# Nanobody substitutions against a Flavobacterium terrae sorting domain

Strands and loops that place hydrophobic side chains beside charged ones pose a chemical problem: a binder must cover the nonpolar patches without stranding the neighbouring charges away from water or a partner. The site considered here is such a surface, on the Por secretion system C-terminal sorting domain-containing protein of Flavobacterium terrae. All structures and outcomes are computational predictions, presumably reasonable estimates but not measured results.

Target sequence: MDTVTFSYNTLSTSQNQIAGLKLYPNPVKEVLHIESNNTSEKSIELFNVLGKSVYKGKTINNSVNLSNVNKGVYVVKITEEEKTVTRKIVIN

Starting nanobody (VHH): EVKLVESGGGLVQPGGSLRLSCAASGSISSAVLMGWYRQTPGKQRDLVADIFISGRADYGDSVKGRFTISRDNTKNTVYLQMNSLKPEDTAVYYCYGLWLDDGEYWGQGTQVTVSS

The two are predicted to dock like this:
């Protein structure tokens, strides 16, 4: 499974401010799909592990093109209707 | 395996302050992201603040200017200083950490109640 859910030591169910949020595939090569129960446009920002912003964009057809982002591990912040959540993705 | 233990929660009056602590059982020097989320009954966890290994911090809109996150790698502890507390800040506050080679961890939570 290309999981967009973080693992928990305490086995708590993942809690999302954005209902139904799915990011796939992970790992991603070029196009990251970002879907939720709401069809609203989503803002996406990627940060490298040092917290430097390396990509900002908005979804088009529930996706963003990351082909110009170097391979690596990134923190993704997704904003929908003023609600922001954080996920980890791998670009390879 | 890393354990995260929150402390410092409690009952405080509006306008008051609290400092939450999150003690890690292992080194946080390699934790690329540490943070705090909060949850009210029946709702999902909301980001309160997080801080990258570099020191860059981000805050939820409702707490900007009132809350400050910091990390002390020598004590393997992350802090959340909460000032000018409001009743809407009432929640269970969870510590969160992300290690690239080890994954993510959550604490068990500490209750903060802001009430007169």
């Amino acid at each position: 499974m290309d999981t967009v859910t973080f693992s928990y030591n305490t086995l708590s169910t993942s809690q999302n401010q954005i209902a139904g949020l799915k990011l796939y595939p992970n790992p991603v090569k070029e196009v990251l799909h970002i879907e939720s129960n709401n069809t609203s446009e989503k803002s996406i920002e990627l940060f490298n592990v040092l917290g430097k912003s390396v990509y900002k964009g908005k979804t088009i057809n529930n996706s963003v093109n990351l082909s110009n982002v170097n391979k690596g591990v990134y923190v993704v912040k997704i904003t929908e209707e003023e609600k922001t959540v954080t996920r980890k993705i791998v670009i390879n | 395996e890393v354990k995260l233990v929150e402390s410092g929660g409690g009952l405080v009056q509006p306008g008051g302050s609290l400092r939450l602590s999150c003690a890690a059982s292992g080194s946080i020097s390699s934790a690329v992201l540490m943070g705090w989320y909060r949850q009210t009954p029946g709702k999902q966890r909301d980001l309160v603040a997080d801080i990258f290994i570099s020191g860059r911090a981000d805050y939820g809109d409702s707490v900007k200017g009132r809350f400050t996150i910091s990390r002390d790698n020598t004590k393997n502890t992350v802090y959340l200083q909460m000032n000018s507390l409001k009743p809407e800040d009432t929640a269970v506050y969870y510590c969160y950490g992300l290690w690239l080679d080890d994954g993510e961890y959550w604490g068990q939570g500490t209750q903060v109640t802001v009430s007169s």

Numbering is sequential along each chain and follows no antibody scheme. Each variant is built from and compared with the current lead, initially the starting nanobody. Substitutions always refer to the binder.

At the outset, binder Asp50 and Asp58 form salt bridges with target Lys77. The binder's Phe52 rests against the target's Phe47, Leu50, Gly51 and Val75, while its CDR3 leucines, Leu98 and Leu100, meet target Lys88 and the Val49/Val73 pair, respectively.

## R56S + L98M + D101S

With R56S + L98M + D101S, the rank is essentially unchanged, and the starting design is kept. Beforehand, binder Arg56 (CDR2) lies on target Phe47 and hydrogen-bonds to the Gly51 backbone, binder Leu98 meets target Lys88, and binder Asp101 has no steady partner. The variant cannot be placed confidently, so its contacts are unknown.

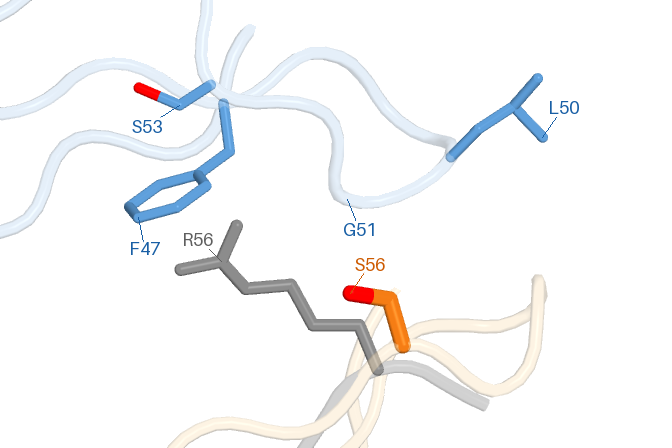
R56S near target Phe47, Leu50, Gly51 and Ser53, with the old side chain gray, the new one orange and target residues blue. The close-ups each come from a single predicted structure, whose polar contacts are dashed; a bond that most other predictions lack is treated as absent in the text.

## Y105K

Y105K ranks about level with the current lead and is not retained. The pose shifts, but neither tyrosine nor lysine at this CDR3 position makes steady target contact, which may explain the indifference.

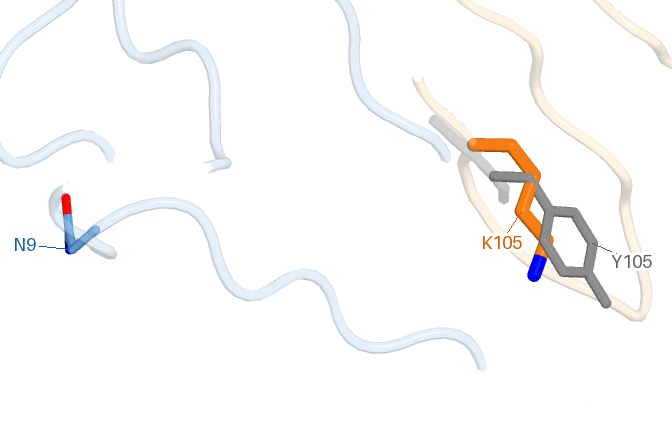
Y105K, shown with target Asn9.

## L98F + Y105I

Predicted binding is stronger with L98F + Y105I, which becomes the current lead. Where binder Leu98 reaches only target Lys88, phenylalanine spans Thr86, Arg87 and Lys88, plausibly because a flat ring can cover the nonpolar parts of these strand residues. The pose shifts, bringing binder framework residue Leu47 onto target Thr84. Binder Ile105 has no steady contact, although its contribution cannot be separated out.

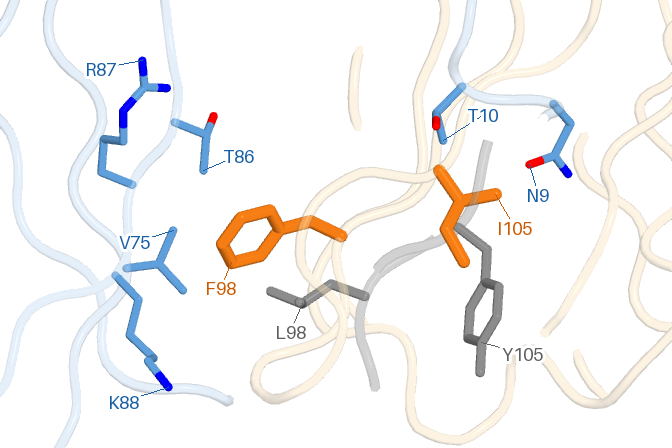
L98F + Y105I, with target Asn9, Thr10, Val75, Thr86, Arg87 and Lys88.

## R56K + F98L

R56K + F98L ranks lower and is dropped. Binder Leu98 again touches only target Lys88, and binder Lys56 lies on target Gly51, whereas arginine lay on Phe47. In the shifted pose, binder Tyr37 gains a hydrogen bond to target Thr86, but binder Arg45 and Leu100 lose target Gln15 and Val49, respectively. The result is consistent with a useful ring at position 98, though the lysine may share responsibility.

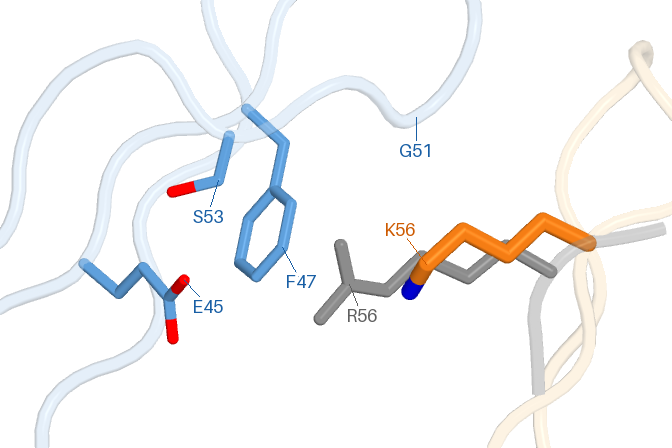
R56K beside target Glu45, Phe47, Gly51 and Ser53.

## L33F + F52H

Predicted binding is much weaker with L33F + F52H. In the current lead, binder Leu33 (CDR1) rests on target Thr86, and binder Phe52 on target Phe47, Leu50, Gly51 and Lys77. No reliable pose emerges for the variant. Added bulk at position 33 or a polar ring on this largely hydrophobic patch could be responsible.

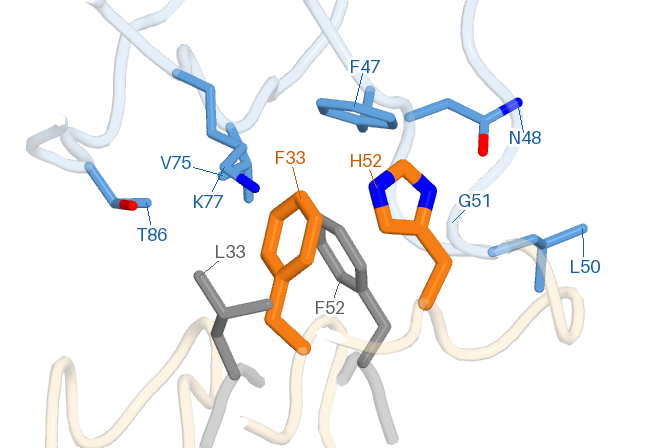
L33F + F52H among target Phe47, Leu50, Gly51, Val75, Lys77 and Thr86.

## D50Q + E104S

D50Q + E104S ranks far lower. Neutral glutamine cannot reproduce the salt bridge from binder Asp50 (CDR2) to target Lys77, whereas binder Glu104 (CDR3) only grazes target Gln15, Thr86 and Arg87. The bridge seems the greater loss, but the variant's placement is uncertain and both substitutions remove negative charge.

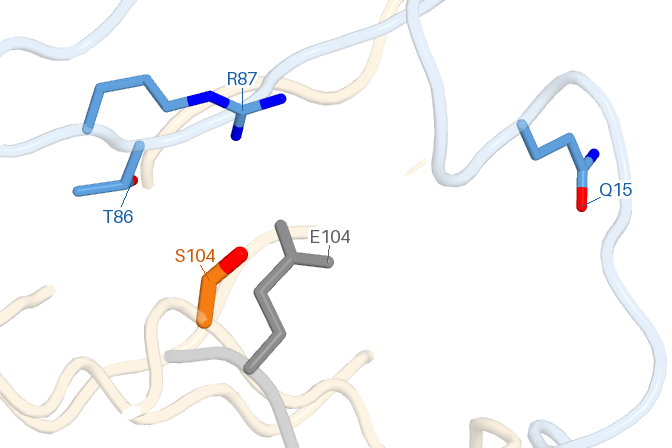
E104S near target Gln15, Thr86 and Arg87.

## D50M + S54D

D50M + S54D also falls far below the current lead, with no dependable pose. Methionine offers target Lys77 no counter-charge. Binder Ser54 (CDR2), which touches target Leu50 and hydrogen-bonds to its backbone, becomes an aspartate that may be costly to shield from water.

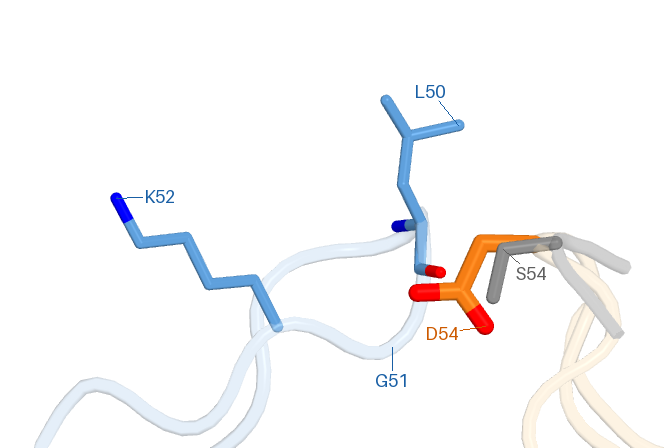
S54D near target Leu50, Gly51 and Lys52, with the variant superimposed on the earlier design's pose.

## L33F + I53V

For L33F + I53V, predicted binding is far weaker. The substitutions enlarge binder Leu33, against target Thr86, and shorten binder Ile53 (CDR2), against target Leu50. The new contacts are unresolved. Phe33 has now appeared in two poor variants, suggesting limited room, although it is never tested alone.

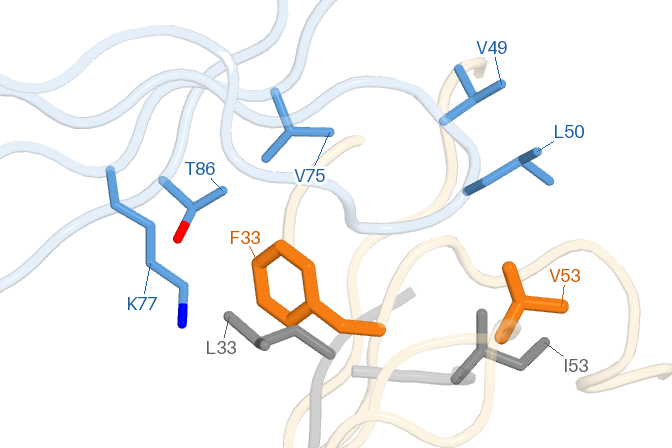
L33F + I53V with target Val49, Leu50, Val75, Lys77 and Thr86.

## V32L + D58W

V32L + D58W leaves the rank about the same and is not adopted. Binder Leu32 (CDR1) keeps valine's contact with target Val49, while binder Trp58 (CDR2) trades the Lys77 salt bridge for packing against target Lys77 and Thr84. As the pose shifts, binder Tyr37 hydrogen-bonds to the target's Thr86 backbone, and the binder's Trp99 backbone to target Lys88. Binder Arg56 and Leu100 lose target Phe47 and Val49, so gains and losses may cancel.

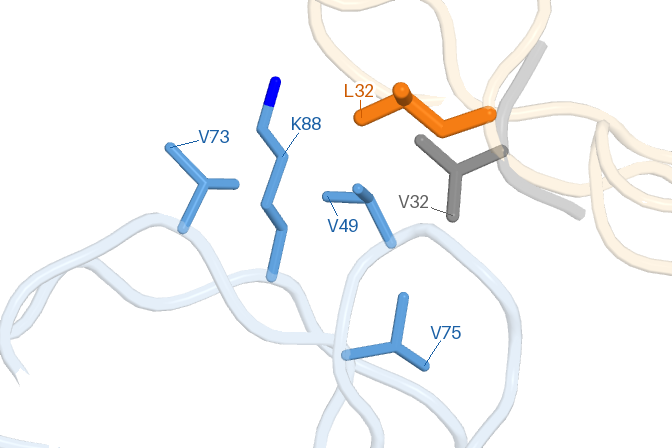
V32L beside target Val49, Val73, Val75 and Lys88.

## F52W

F52W ranks higher and becomes the current lead. The larger ring retains target Phe47, Leu50 and Gly51 and exchanges Lys77 for Val75, a more hydrophobic partner. The benefit may also come from the shifted pose: binder Asp101 forms a salt bridge with target Lys88, and binder Glu104 meets target Val85 and hydrogen-bonds to the Thr86 backbone. Binder Arg45, Leu47 and Arg56 give up packing contacts.

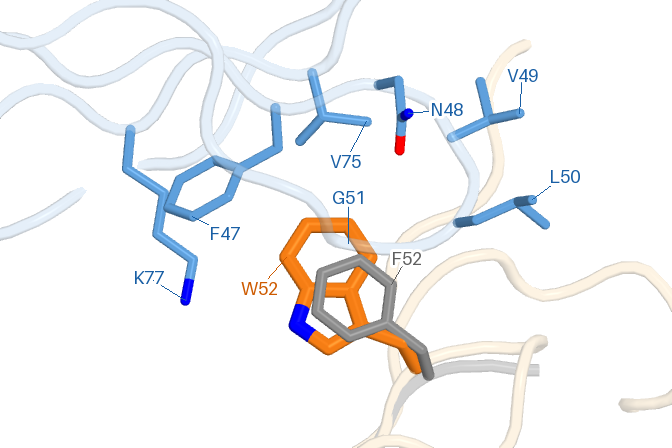
F52W among target Phe47, Leu50, Gly51, Val75 and Lys77, with the old binder superimposed on the new pose.

## D50E + I53V + F98L

Predicted binding is much weaker with D50E + I53V + F98L, and the pose is uncertain. Glutamate lengthens the binder side chain paired with target Lys77, and leucine replaces a ring covering target Val75, Thr86, Arg87 and Lys88. Both seem likelier causes than trimming binder Ile53, which only brushes target Val49 and Leu50.

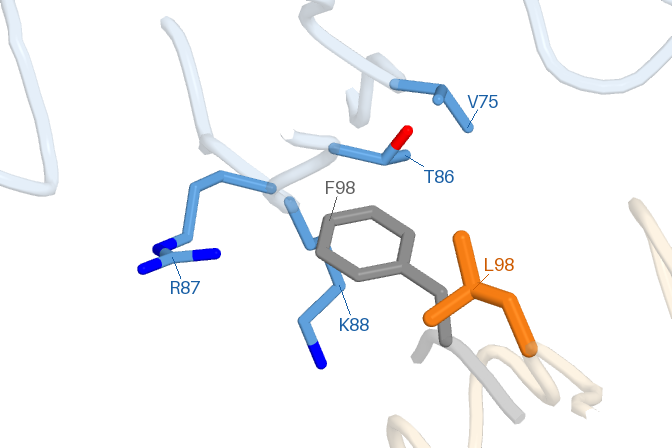
F98L against target Val75, Thr86, Arg87 and Lys88.

## L100I

L100I ranks far lower and is set aside. Binder Leu100 touches target Val49, Val73 and Lys88; in a shifted pose, isoleucine keeps the latter two but loses Val49. Branching closer to the backbone may fit poorly in this arrangement, though the lost contact hardly explains so large a drop.

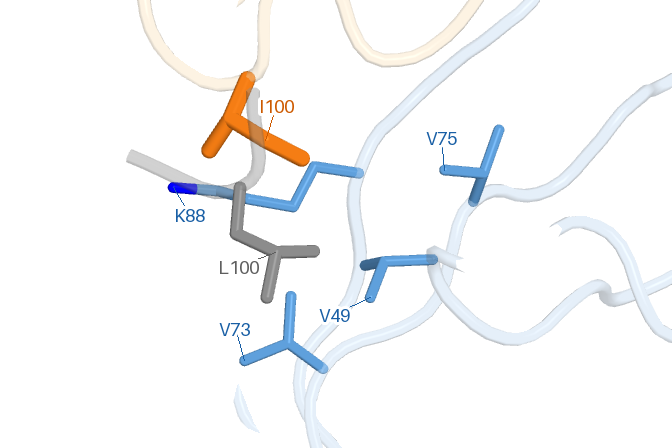
L100I with target Val49, Val73, Val75 and Lys88.

## W52V + L100I

W52V + L100I gives stronger predicted binding and becomes the current lead. Binder Val52 keeps only Phe47 of tryptophan's target partners, but binder Ile100 now reaches target Val49, Val73 and Lys88, adding a backbone hydrogen bond to Lys88.

In the new pose, binder Val32 meets target Val75, binder Leu33 meets target Lys77, and binder Tyr37 hydrogen-bonds to the target's Thr84 backbone. Binder Ser54 and Arg45 lose target Leu50 and Asn16, respectively. Only position 52 distinguishes this variant from the preceding one, so the smaller side chain appears to permit a pose that suits Ile100.

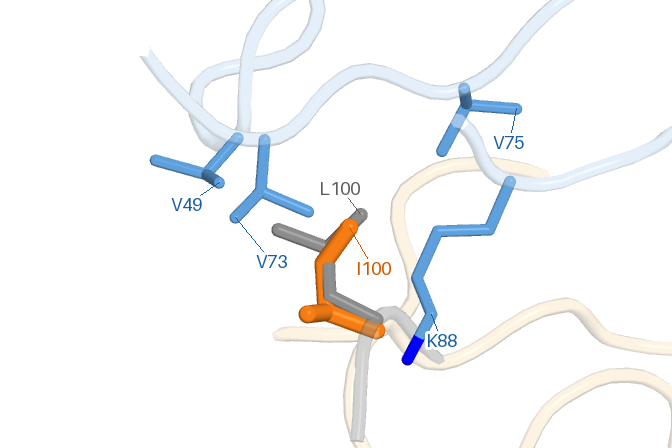
L100I with target Val49, Val73, Val75 and Lys88, with the old binder superimposed on the new pose.

## L33W + D58Q

L33W + D58Q ranks far lower and yields no trustworthy pose. Tryptophan may crowd target Lys77, against which binder Leu33 rests. Glutamine removes binder Asp58's unfavorable proximity to target Glu45, but also its salt bridge to Lys77. Since an earlier variant tolerates losing that bridge, bulk at position 33 is the stronger suspect.

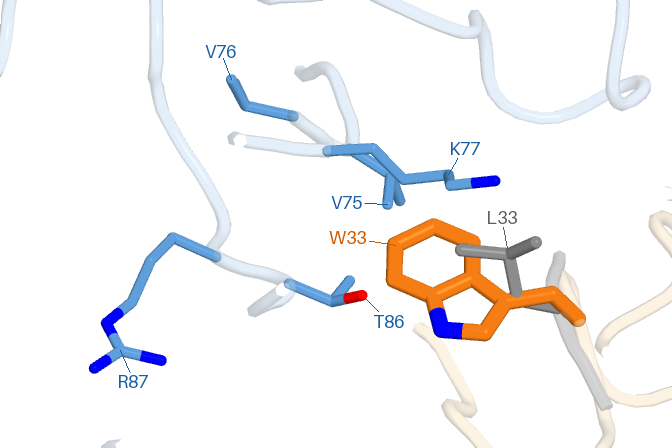
L33W near target Val75, Lys77, Thr86 and Arg87, with the variant superimposed on the earlier design's pose.

## D50E

D50E alone makes predicted binding far weaker. Glutamate preserves the charge that pairs binder Asp50 with target Lys77, yet the complex is no longer modelled with confidence. The extra methylene presumably misplaces the carboxylate, implying that reach matters as well as charge.

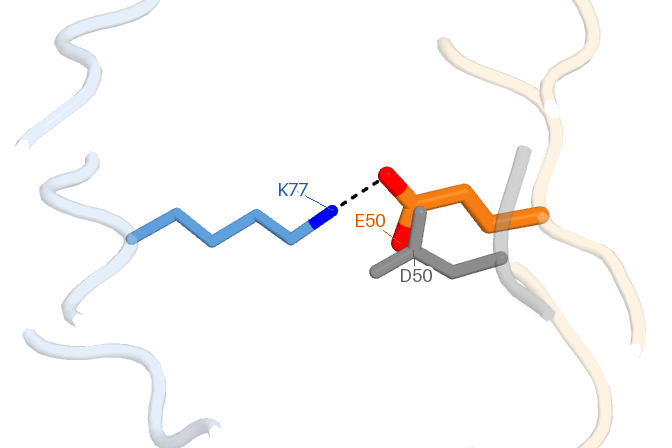
D50E beside target Lys77.

## F98W

With F98W, the design ranks much lower. Binder Phe98 lies across target Val75, Thr86, Arg87 and Lys88. The larger indole may not fit that space, although there is no reliable pose to confirm it.

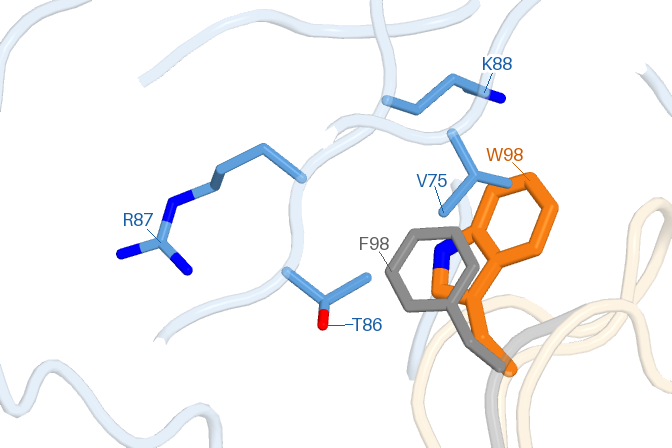
F98W near target Val75, Thr86, Arg87 and Lys88, with the variant superimposed on the earlier design's pose.

## V52Y + D101G + E104D

Predicted binding is far weaker for V52Y + D101G + E104D, whose placement is unresolved. Tyrosine replaces the valine touching target Phe47, restoring a large ring alongside binder Ile100, a combination that fares poorly with tryptophan. Shortening binder Glu104 may also break its hydrogen bond to the target's Gln15 backbone. Binder Asp101 has no steady contact here, but glycine could loosen CDR3.

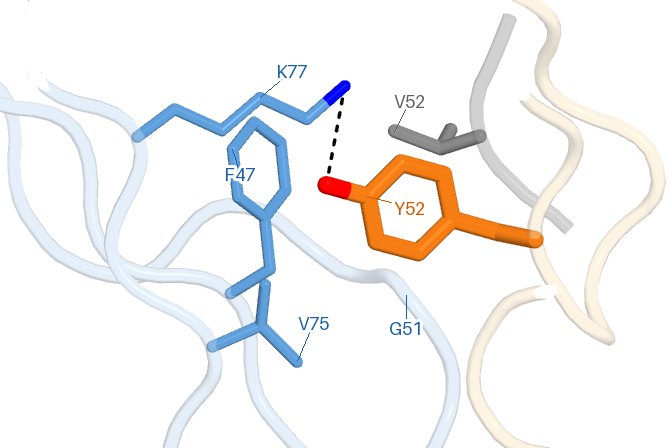
V52Y with target Phe47, Gly51, Val75 and Lys77.

## V32I + A57P + I105Y

V32I + A57P + I105Y ranks higher and becomes the current lead. Binder Ile32 touches target Val49 and Val75, as valine does, perhaps filling the space more fully. Binder positions 57 and 105 make no steady contact before or after, though proline may stiffen CDR2. Binder Asp58 is no longer close to the like charge of target Glu45. No single substitution can be credited.

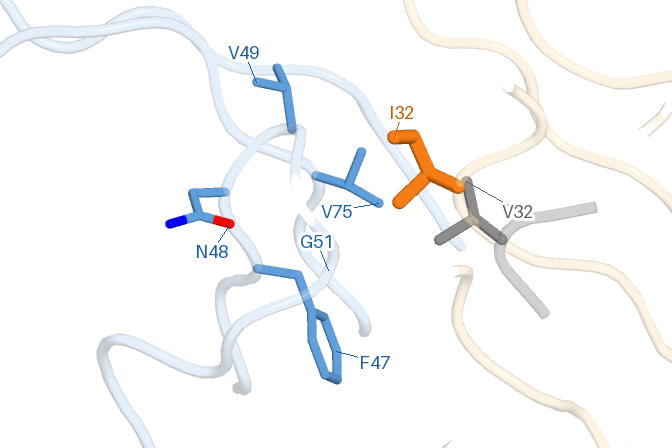
V32I among target Phe47, Asn48, Val49, Gly51 and Val75.

## D50Y + Y96F + E104R

D50Y + Y96F + E104R ranks far lower, without a dependable pose. Tyrosine removes the binder's Asp50 salt bridge to target Lys77, the likeliest cause. Binder Tyr96 and Glu104, both in CDR3, only skim target Thr86, although arginine at 104 would add positive charge near a basic strand.

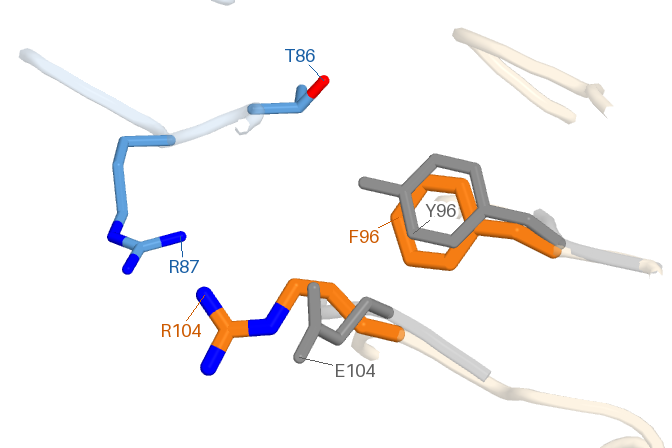
Y96F + E104R near target Thr86 and Arg87, with the variant superimposed on the earlier design's pose.

## The resulting design

The best design overall carries V32I + F52V + A57P + L98F + L100I relative to the start. It ranks far higher than the starting nanobody, and its interface is predicted with confidence.

Final sequence: EVKLVESGGGLVQPGGSLRLSCAASGSISSAILMGWYRQTPGKQRDLVADIVISGRPDYGDSVKGRFTISRDNTKNTVYLQMNSLKPEDTAVYYCYGFWIDDGEYWGQGTQVTVSS

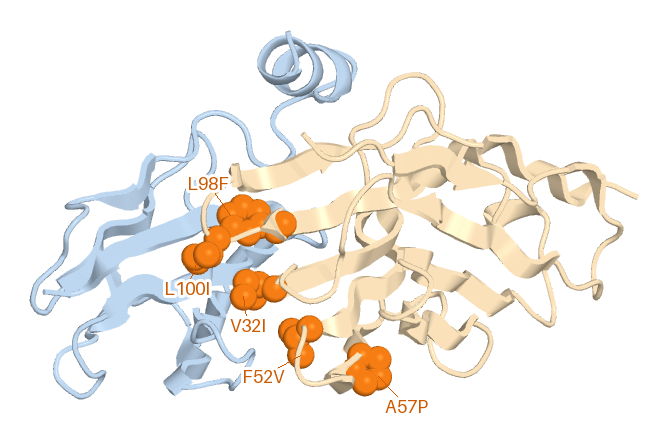
The whole final complex, with the target pale blue, the binder pale orange and side chains that differ from the start as orange spheres.

## What the target wants from a binder

The predictions favor a short acidic side chain at binder position 50, facing target Lys77. Every variant replacing Asp50 ranks far lower, even with glutamate alone. Binder Asp58 shares that lysine but seems more replaceable. Flanking salt bridges join binder Arg56 to target Glu45 and binder Asp46 to target Lys83, while the binder's framework Tyr37 and Leu47 engage target Thr84.

The hydrophobic contacts appear to need matched sizes. Phenylalanine is favored at binder position 98, over target Val75 and Thr86 to Lys88; leucine covers less, and tryptophan fares much worse. Aliphatic binder Ile32 and Ile100 cover the patch formed by target Val49, Val73 and Val75. Binder positions 52 and 100 are best chosen together: tryptophan works with Leu100, whereas the preferred pairing is Ile100 with a small valine against target Phe47.

The models argue against altering Asp50, enlarging Phe98 or combining Ile100 with a large ring at 52. More tentatively, they favor keeping leucine at binder position 33 and avoiding aromatic residues there.